Biochemist: The target is a Duganella peptidase S24/S26A/S26B/S26C domain-containing protein: MNKRANIPWARIEARLVELDKDQAWLRTTLEVEPNVITNWKSRGAPASKAVSIALALGLSTDQLLGSPVDLSDVPGAMRVVVAEPGDPNFYQIKKVKLQLRAGVTGFQTVPDIYDGDTISLRKNWVDRKGIHPSTLLALTVAGDSMEPNLYEGDVVVIDTADKVMKDGAVYAFNYDGESVIKRLVKERGDWWLFSDNPDQARHRPKGCRSGDCGIIGRVVKRETDHI

The starting binder is a nanobody: QVQLQESGGGLVQPGGSLRLSCAASGFTFSVFVMSWVRQAPGEGREWVSSINNDGSKAYYADSVKGRFTIARDNVKNTLYLLMDSLKSDDTAVYYCARLFGAGGGNGSWGQGTQVTVSS

In silico complex, binder last:
Amino acid sequence: MNKRANIPWARIEARLVELDKDQAWLRTTLEVEPNVITNWKSRGAPASKAVSIALALGLSTDQLLGSPVDLSDVPGAMRVVVAEPGDPNFYQIKKVKLQLRAGVTGFQTVPDIYDGDTISLRKNWVDRKGIHPSTLLALTVAGDSMEPNLYEGDVVVIDTADKVMKDGAVYAFNYDGESVIKRLVKERGDWWLFSDNPDQARHRPKGCRSGDCGIIGRVVKRETDHI
Amino acid sequence: QVQLQESGGGLVQPGGSLRLSCAASGFTFSVFVMSWVRQAPGEGREWVSSINNDGSKAYYADSVKGRFTIARDNVKNTLYLLMDSLKSDDTAVYYCARLFGAGGGNGSWGQGTQVTVSS
Repeated sequence: MNKRANIPWARIEARLVELDKDQAWLRTTLEVEPNVITNWKSRGAPASKAVSIALALGLSTDQLLGSPVDLSDVPGAMRVVVAEPGDPNFYQIKKVKLQLRAGVTGFQTVPDIYDGDTISLRKNWVDRKGIHPSTLLALTVAGDSMEPNLYEGDVVVIDTADKVMKDGAVYAFNYDGESVIKRLVKERGDWWLFSDNPDQARHRPKGCRSGDCGIIGRVVKRETDHI
Repeated sequence: QVQLQESGGGLVQPGGSLRLSCAASGFTFSVFVMSWVRQAPGEGREWVSSINNDGSKAYYADSVKGRFTIARDNVKNTLYLLMDSLKSDDTAVYYCARLFGAGGGNGSWGQGTQVTVSS
């Protein structure tokens, strides 16, 4: 009868190096107290934590526990097969709310936890578009100005690296401190924020001039529940 | 670069019909809301109708509702206005527009086509 071995800290640390992460990241990700990580460094992590540690590090429990110490010899032990935390064919794109200020070109993000935490995009689609997944954010559409193309509650994916102004393309903007999604239109040398809603009385075009209009990024995909 | 060319206007009796056309080029027609506007002599420009990018939804000014029909052909890049039951108040130059602003002059316009309803 063999006892369960603790997970060597060296194995955890090696994986953290591969991920370009540190122990503070691990502590926060696992939601454990700092002294827990200190204990793990001296005594190894408990095997009862193998599933949560493997999930955080993107490993199977077999990879975390190691091949030479095989649990099949231990009565009552079992091998835990942990499904990958995400499909390896998908990027996970964070849903956020933007914190904007009028006249400021930068922005901050707050997680949009109530509407879900991510949107999955197929890796081959993202790669074929020449897009870096690290520049993508997901936003929830507010209002009806882009109906019937975008409805309130739809989710759009924006590429924050793409701020090139293109006639007819759709962007997220900081318009005088407000986050809006509009079609950018070039008319007679001026740029305009255009609503796709044909109700022109409620959704008039707005001029896009520096100081009150900043591009956050280009909309590259939407998800909608409308059928 | 944006080009809009209206046609199909003419002289017609009250109660008559006309079909206006607008040929569009120089932009991706199929992604834009398109509008008809009109201008009577000595008046400002008046919005008449708008149609969304795929033609599934249209809006009309109250003065033309039930008499005018807007349509588009995204294969031919052409916007249409079918005008029925014409009245003398419909006499105006009709313009096709890609962008209609609050100021009534902001956007690409064609040269217009004259519609005259004479009684």

Where do they meet?

Structural biologist: Every structure and outcome here is a computed prediction, with no laboratory measurement behind it. Numbering is sequential along each chain. The binder's CDR3 lies against target strands: its Leu99 rests on Glu187, Trp192, Phe194 and loop residue Pro205, while its Arg98 forms salt bridges with Asp167 and Glu187. CDR1 reaches target Gly168 and Val185, and CDR2 meets target loops at Pro148, Asn149 and Pro198.

Biochemist: With L99G and A102S, would the binder hold on more firmly?

Structural biologist: No, less firmly, by prediction, so the start remains the incumbent. No reliable pose emerges. Glycine removes binder Leu99's hydrophobic side chain, whereas Ala102 had no stable contact to lose. That suggests a cause, though the changes aren't separated.

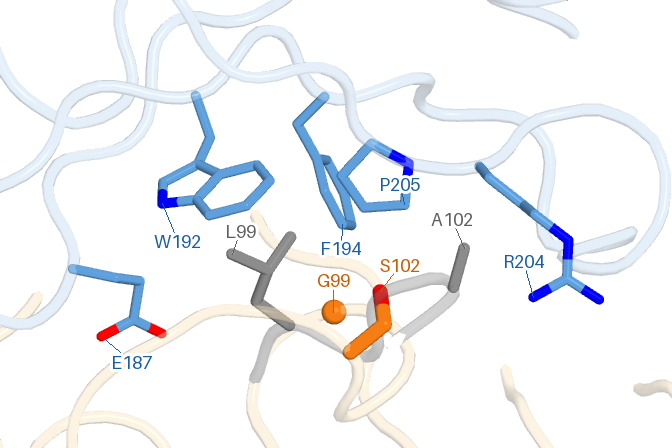
L99G and A102S overlaid on the earlier pose, with old side chains gray, new ones orange, and target residues including Trp192 and Phe194 blue. Only one of the repeated predictions is pictured each time, with dashes for its possible hydrogen bonds; the text follows the consensus of the predictions, so the two can differ.

Biochemist: What do A102R and N106F do to the interaction?

Structural biologist: They are predicted to tighten it greatly, giving a new incumbent. Neither position made steady contact before. In a shifted pose, binder Arg102 forms a salt bridge with target Asp199 and backbone hydrogen bonds nearby, while binder Phe106 covers Val185, Glu187, Trp192, Phe194 and Pro205. An aromatic ring suits that largely nonpolar patch, but either change could drive the gain.

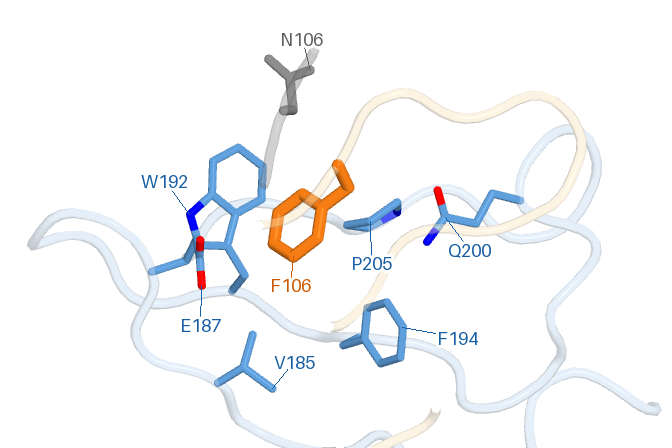
N106F, with the old binder overlaid on the new pose, near target Trp192, Phe194 and Pro205.

Biochemist: Does the design with L99F and G101L bind more tightly than the incumbent?

Structural biologist: No, far less tightly in the prediction. Binder Phe99 still meets target Val185 and Phe194, but loses leucine's backbone hydrogen bond to Gln200. Binder Leu101, like the glycine, only grazes the target. Extra bulk at either position may disturb the loop's fit.

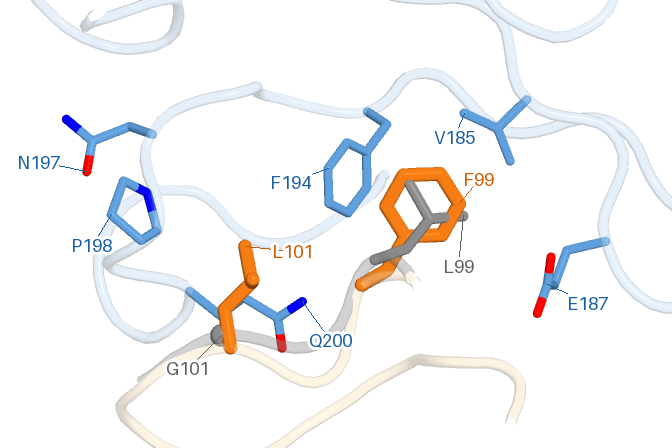
L99F and G101L beside target Val185, Phe194 and Gln200.

Biochemist: Does G101P enhance affinity?

Structural biologist: Yes, predicted affinity rises, and this becomes the incumbent. Glycine brushed target Pro198 and Gln200; proline has no steady contact. However, neighboring binder Phe100 now settles against Phe194, Asn197 and Pro198, although some CDR1 and CDR2 contacts go. Proline restricts the backbone and may hold the loop in a useful shape.

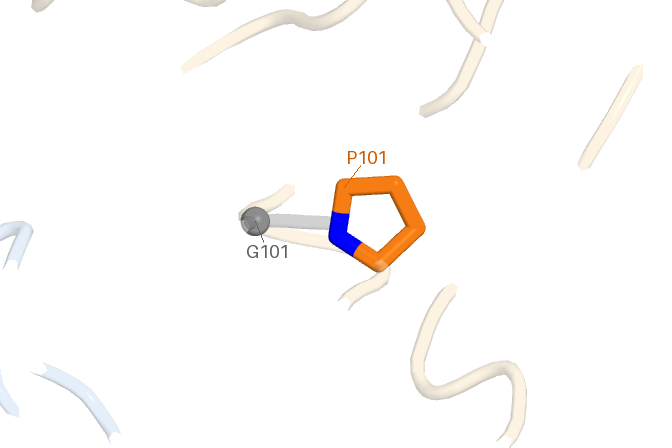
G101P, with the old binder overlaid on the new pose and no target residue close enough to draw.

Biochemist: Would N53E with K57M give a firmer hold?

Structural biologist: No, the modelled hold is far weaker. Binder Asn53 skimmed target Asn149 and Arg183. Glutamate gains a hydrogen bond and a salt bridge with them, but approaches negatively charged Asp196. Binder Met57 keeps lysine's contact with target Pro148, while binder Asn52 loses its own. Charge repulsion may contribute, though neither change is isolated.

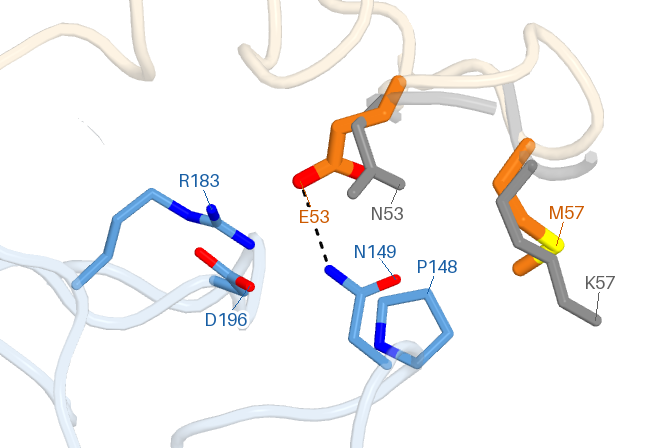
N53E and K57M near target Pro148, Asn149, Arg183 and Asp196.

Biochemist: Tell me what F32Y and G105Q do to the interaction.

Structural biologist: They are expected to loosen it sharply, and no dependable pose results. Binder Phe32 lay against target Asp167, Gly168 and Val185, and binder Gly105's backbone hydrogen-bonded to Arg188. The added hydroxyl may fit poorly, or the loop may need glycine's flexibility.

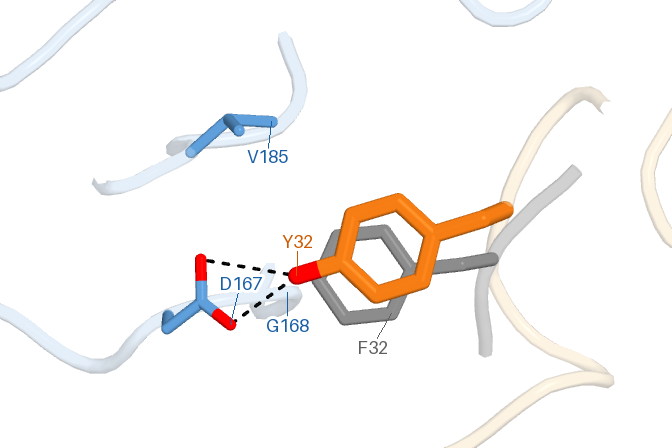
F32Y beside target Asp167, Gly168 and Val185.

Biochemist: Does N53W bind more tightly than the incumbent?

Structural biologist: No, much less tightly, as computed. Tryptophan leans on target Pro148 and Asn149, where asparagine made only glancing contact with the target. The contacts don't explain the drop.

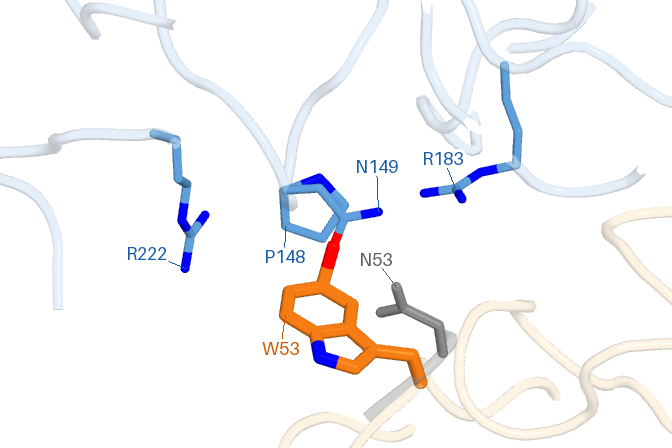
N53W among target Pro148, Asn149, Arg183 and Arg222.

Biochemist: Is affinity enhanced by R98Q with F106R?

Structural biologist: No, predicted affinity is greatly diminished, with no trustworthy pose. Neutral glutamine cannot replace binder Arg98's salt bridges to target Asp167 and Glu187, and arginine puts a charge where binder Phe106 met Trp192 and Phe194. Either could be costly.

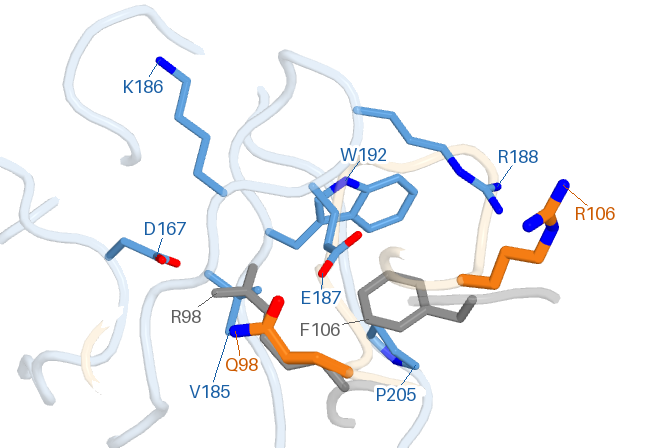
R98Q and F106R overlaid on the earlier pose, near target Asp167, Glu187 and Trp192.

Biochemist: Would the binder hold on more firmly with R102Q?

Structural biologist: Yes, more firmly by prediction, and the change is carried forward. In the design carrying Pro101, binder Arg102 only brushed target Pro198, without its earlier salt bridge. Glutamine lies against target Phe194 and Pro205 and hydrogen-bonds to Gln200, though binder Phe100 leaves Phe194. The shorter, neutral side chain seems to fit better.

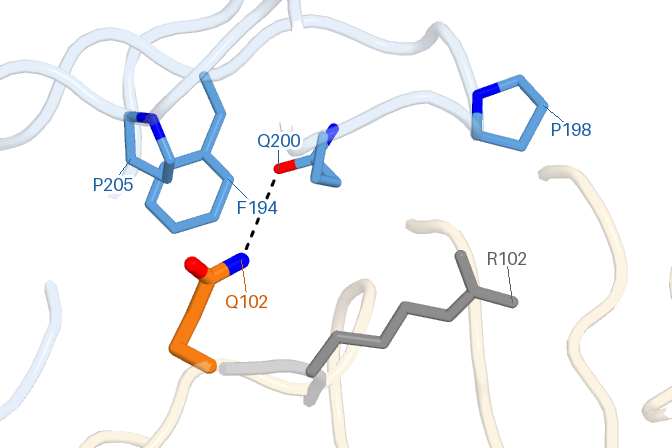
R102Q beside target Phe194, Pro198, Gln200 and Pro205.

Biochemist: What does V31I do to the interaction?

Structural biologist: It greatly loosens the modelled interaction. Both side chains touch target Gly168, but the pose moves. Despite new CDR1 contacts, binder Phe32 loses target Asp167, Leu99 loses Val185, and Phe100 loses Asn197. One extra carbon may be enough to unseat the binder.

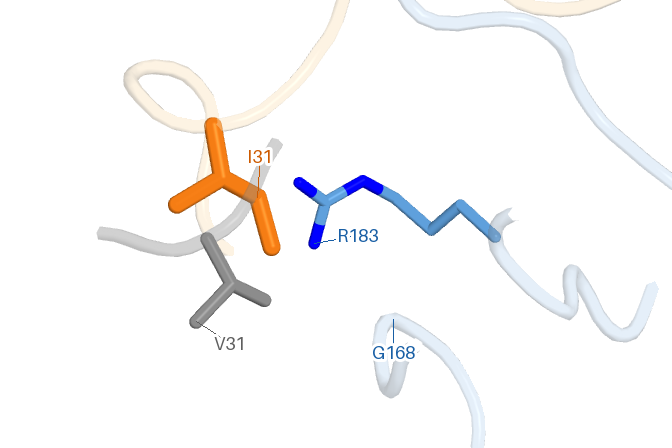
V31I near target Gly168 and Arg183.

Biochemist: Does the F106E design bind more tightly?

Structural biologist: No, predicted binding is far weaker. The phenylalanine rested on target Glu187, Trp192 and Phe194; glutamate finds no lasting contact, and the pose shifts. A carboxylate probably suits neither the aromatic surface nor its acidic neighbor.

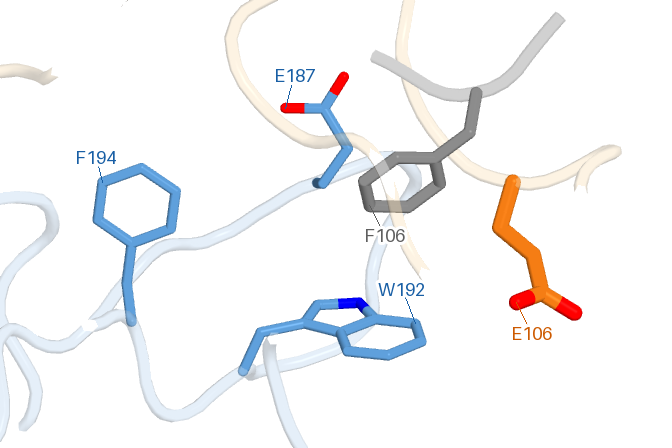
F106E beside target Glu187, Trp192 and Phe194.

Biochemist: Does L99V show enhanced affinity over the incumbent?

Structural biologist: No, computed affinity falls steeply. Valine keeps target Val185 and Phe194 but misses Glu187. Binder Gln102 also loses Phe194 and Pro205, and touches Gln200 without its hydrogen bond. Leucine's reach may support the surrounding loop.

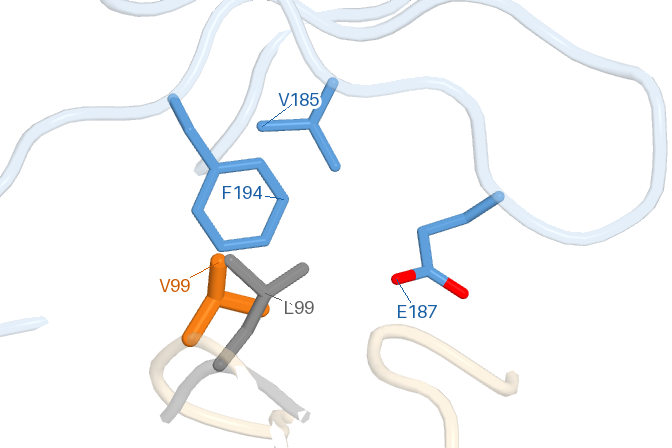
L99V beside target Val185, Glu187 and Phe194.

Biochemist: Would N53W give a firmer hold now that the binder has Gln102?

Structural biologist: No, the expected hold is again much weaker. Replacing asparagine's light contacts, tryptophan presses on target Pro148, Asn149 and Asp196, while binder Asn52 loses Pro148. The large ring may crowd this edge of the site.

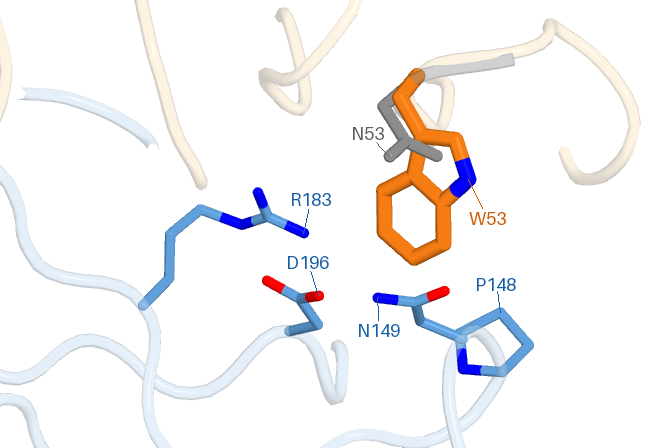
N53W among target Pro148, Asn149, Arg183 and Asp196.

Biochemist: Say what L99G alone does to the interaction.

Structural biologist: It loosens the predicted interaction severely. Leucine's contacts with target Val185, Glu187 and Phe194 vanish, and binder Gln102 loses Phe194 too. As with valine, a smaller residue apparently cannot fill the space.

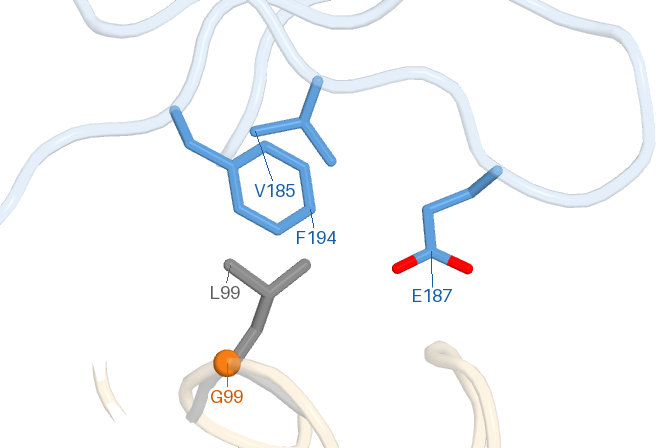
L99G near target Val185, Glu187 and Phe194.

Biochemist: Which design comes out best overall?

Structural biologist: The one carrying G101P, A102Q and N106F relative to the start. It has a confidently modelled interface and is predicted to bind far better: QVQLQESGGGLVQPGGSLRLSCAASGFTFSVFVMSWVRQAPGEGREWVSSINNDGSKAYYADSVKGRFTIARDNVKNTLYLLMDSLKSDDTAVYYCARLFPQGGGFGSWGQGTQVTVSS

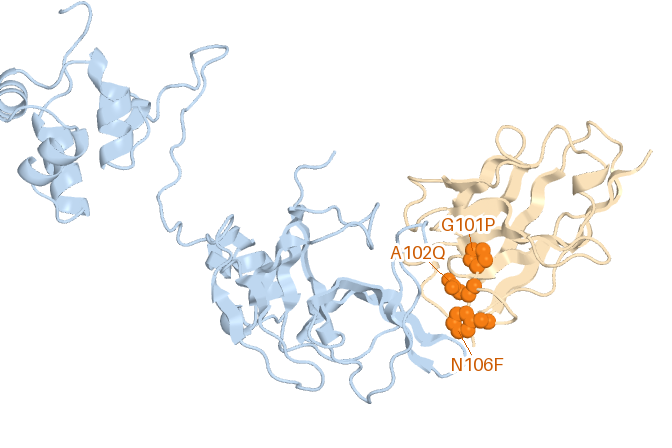
The whole complex, with the target pale blue, the binder pale orange and side chains that differ from the start as orange spheres.

Biochemist: So what does this target want from a binder?

Structural biologist: The predictions favor hydrophobic cover over target Val185, Trp192 and Phe194, supplied by leucine at binder position 99 and an aromatic ring at 106, with positively charged Arg98 pairing with target Asp167 and Glu187. They favor proline at binder 101, apparently for loop shape, and alongside it neutral, hydrogen-bonding glutamine at 102. Binder Val31, Phe32 and Asn53 are best retained around the edges.

They disfavor shrinking binder Leu99, placing an acid at 106, or adding bulk at 31 or 53, even when the larger residue makes new contacts.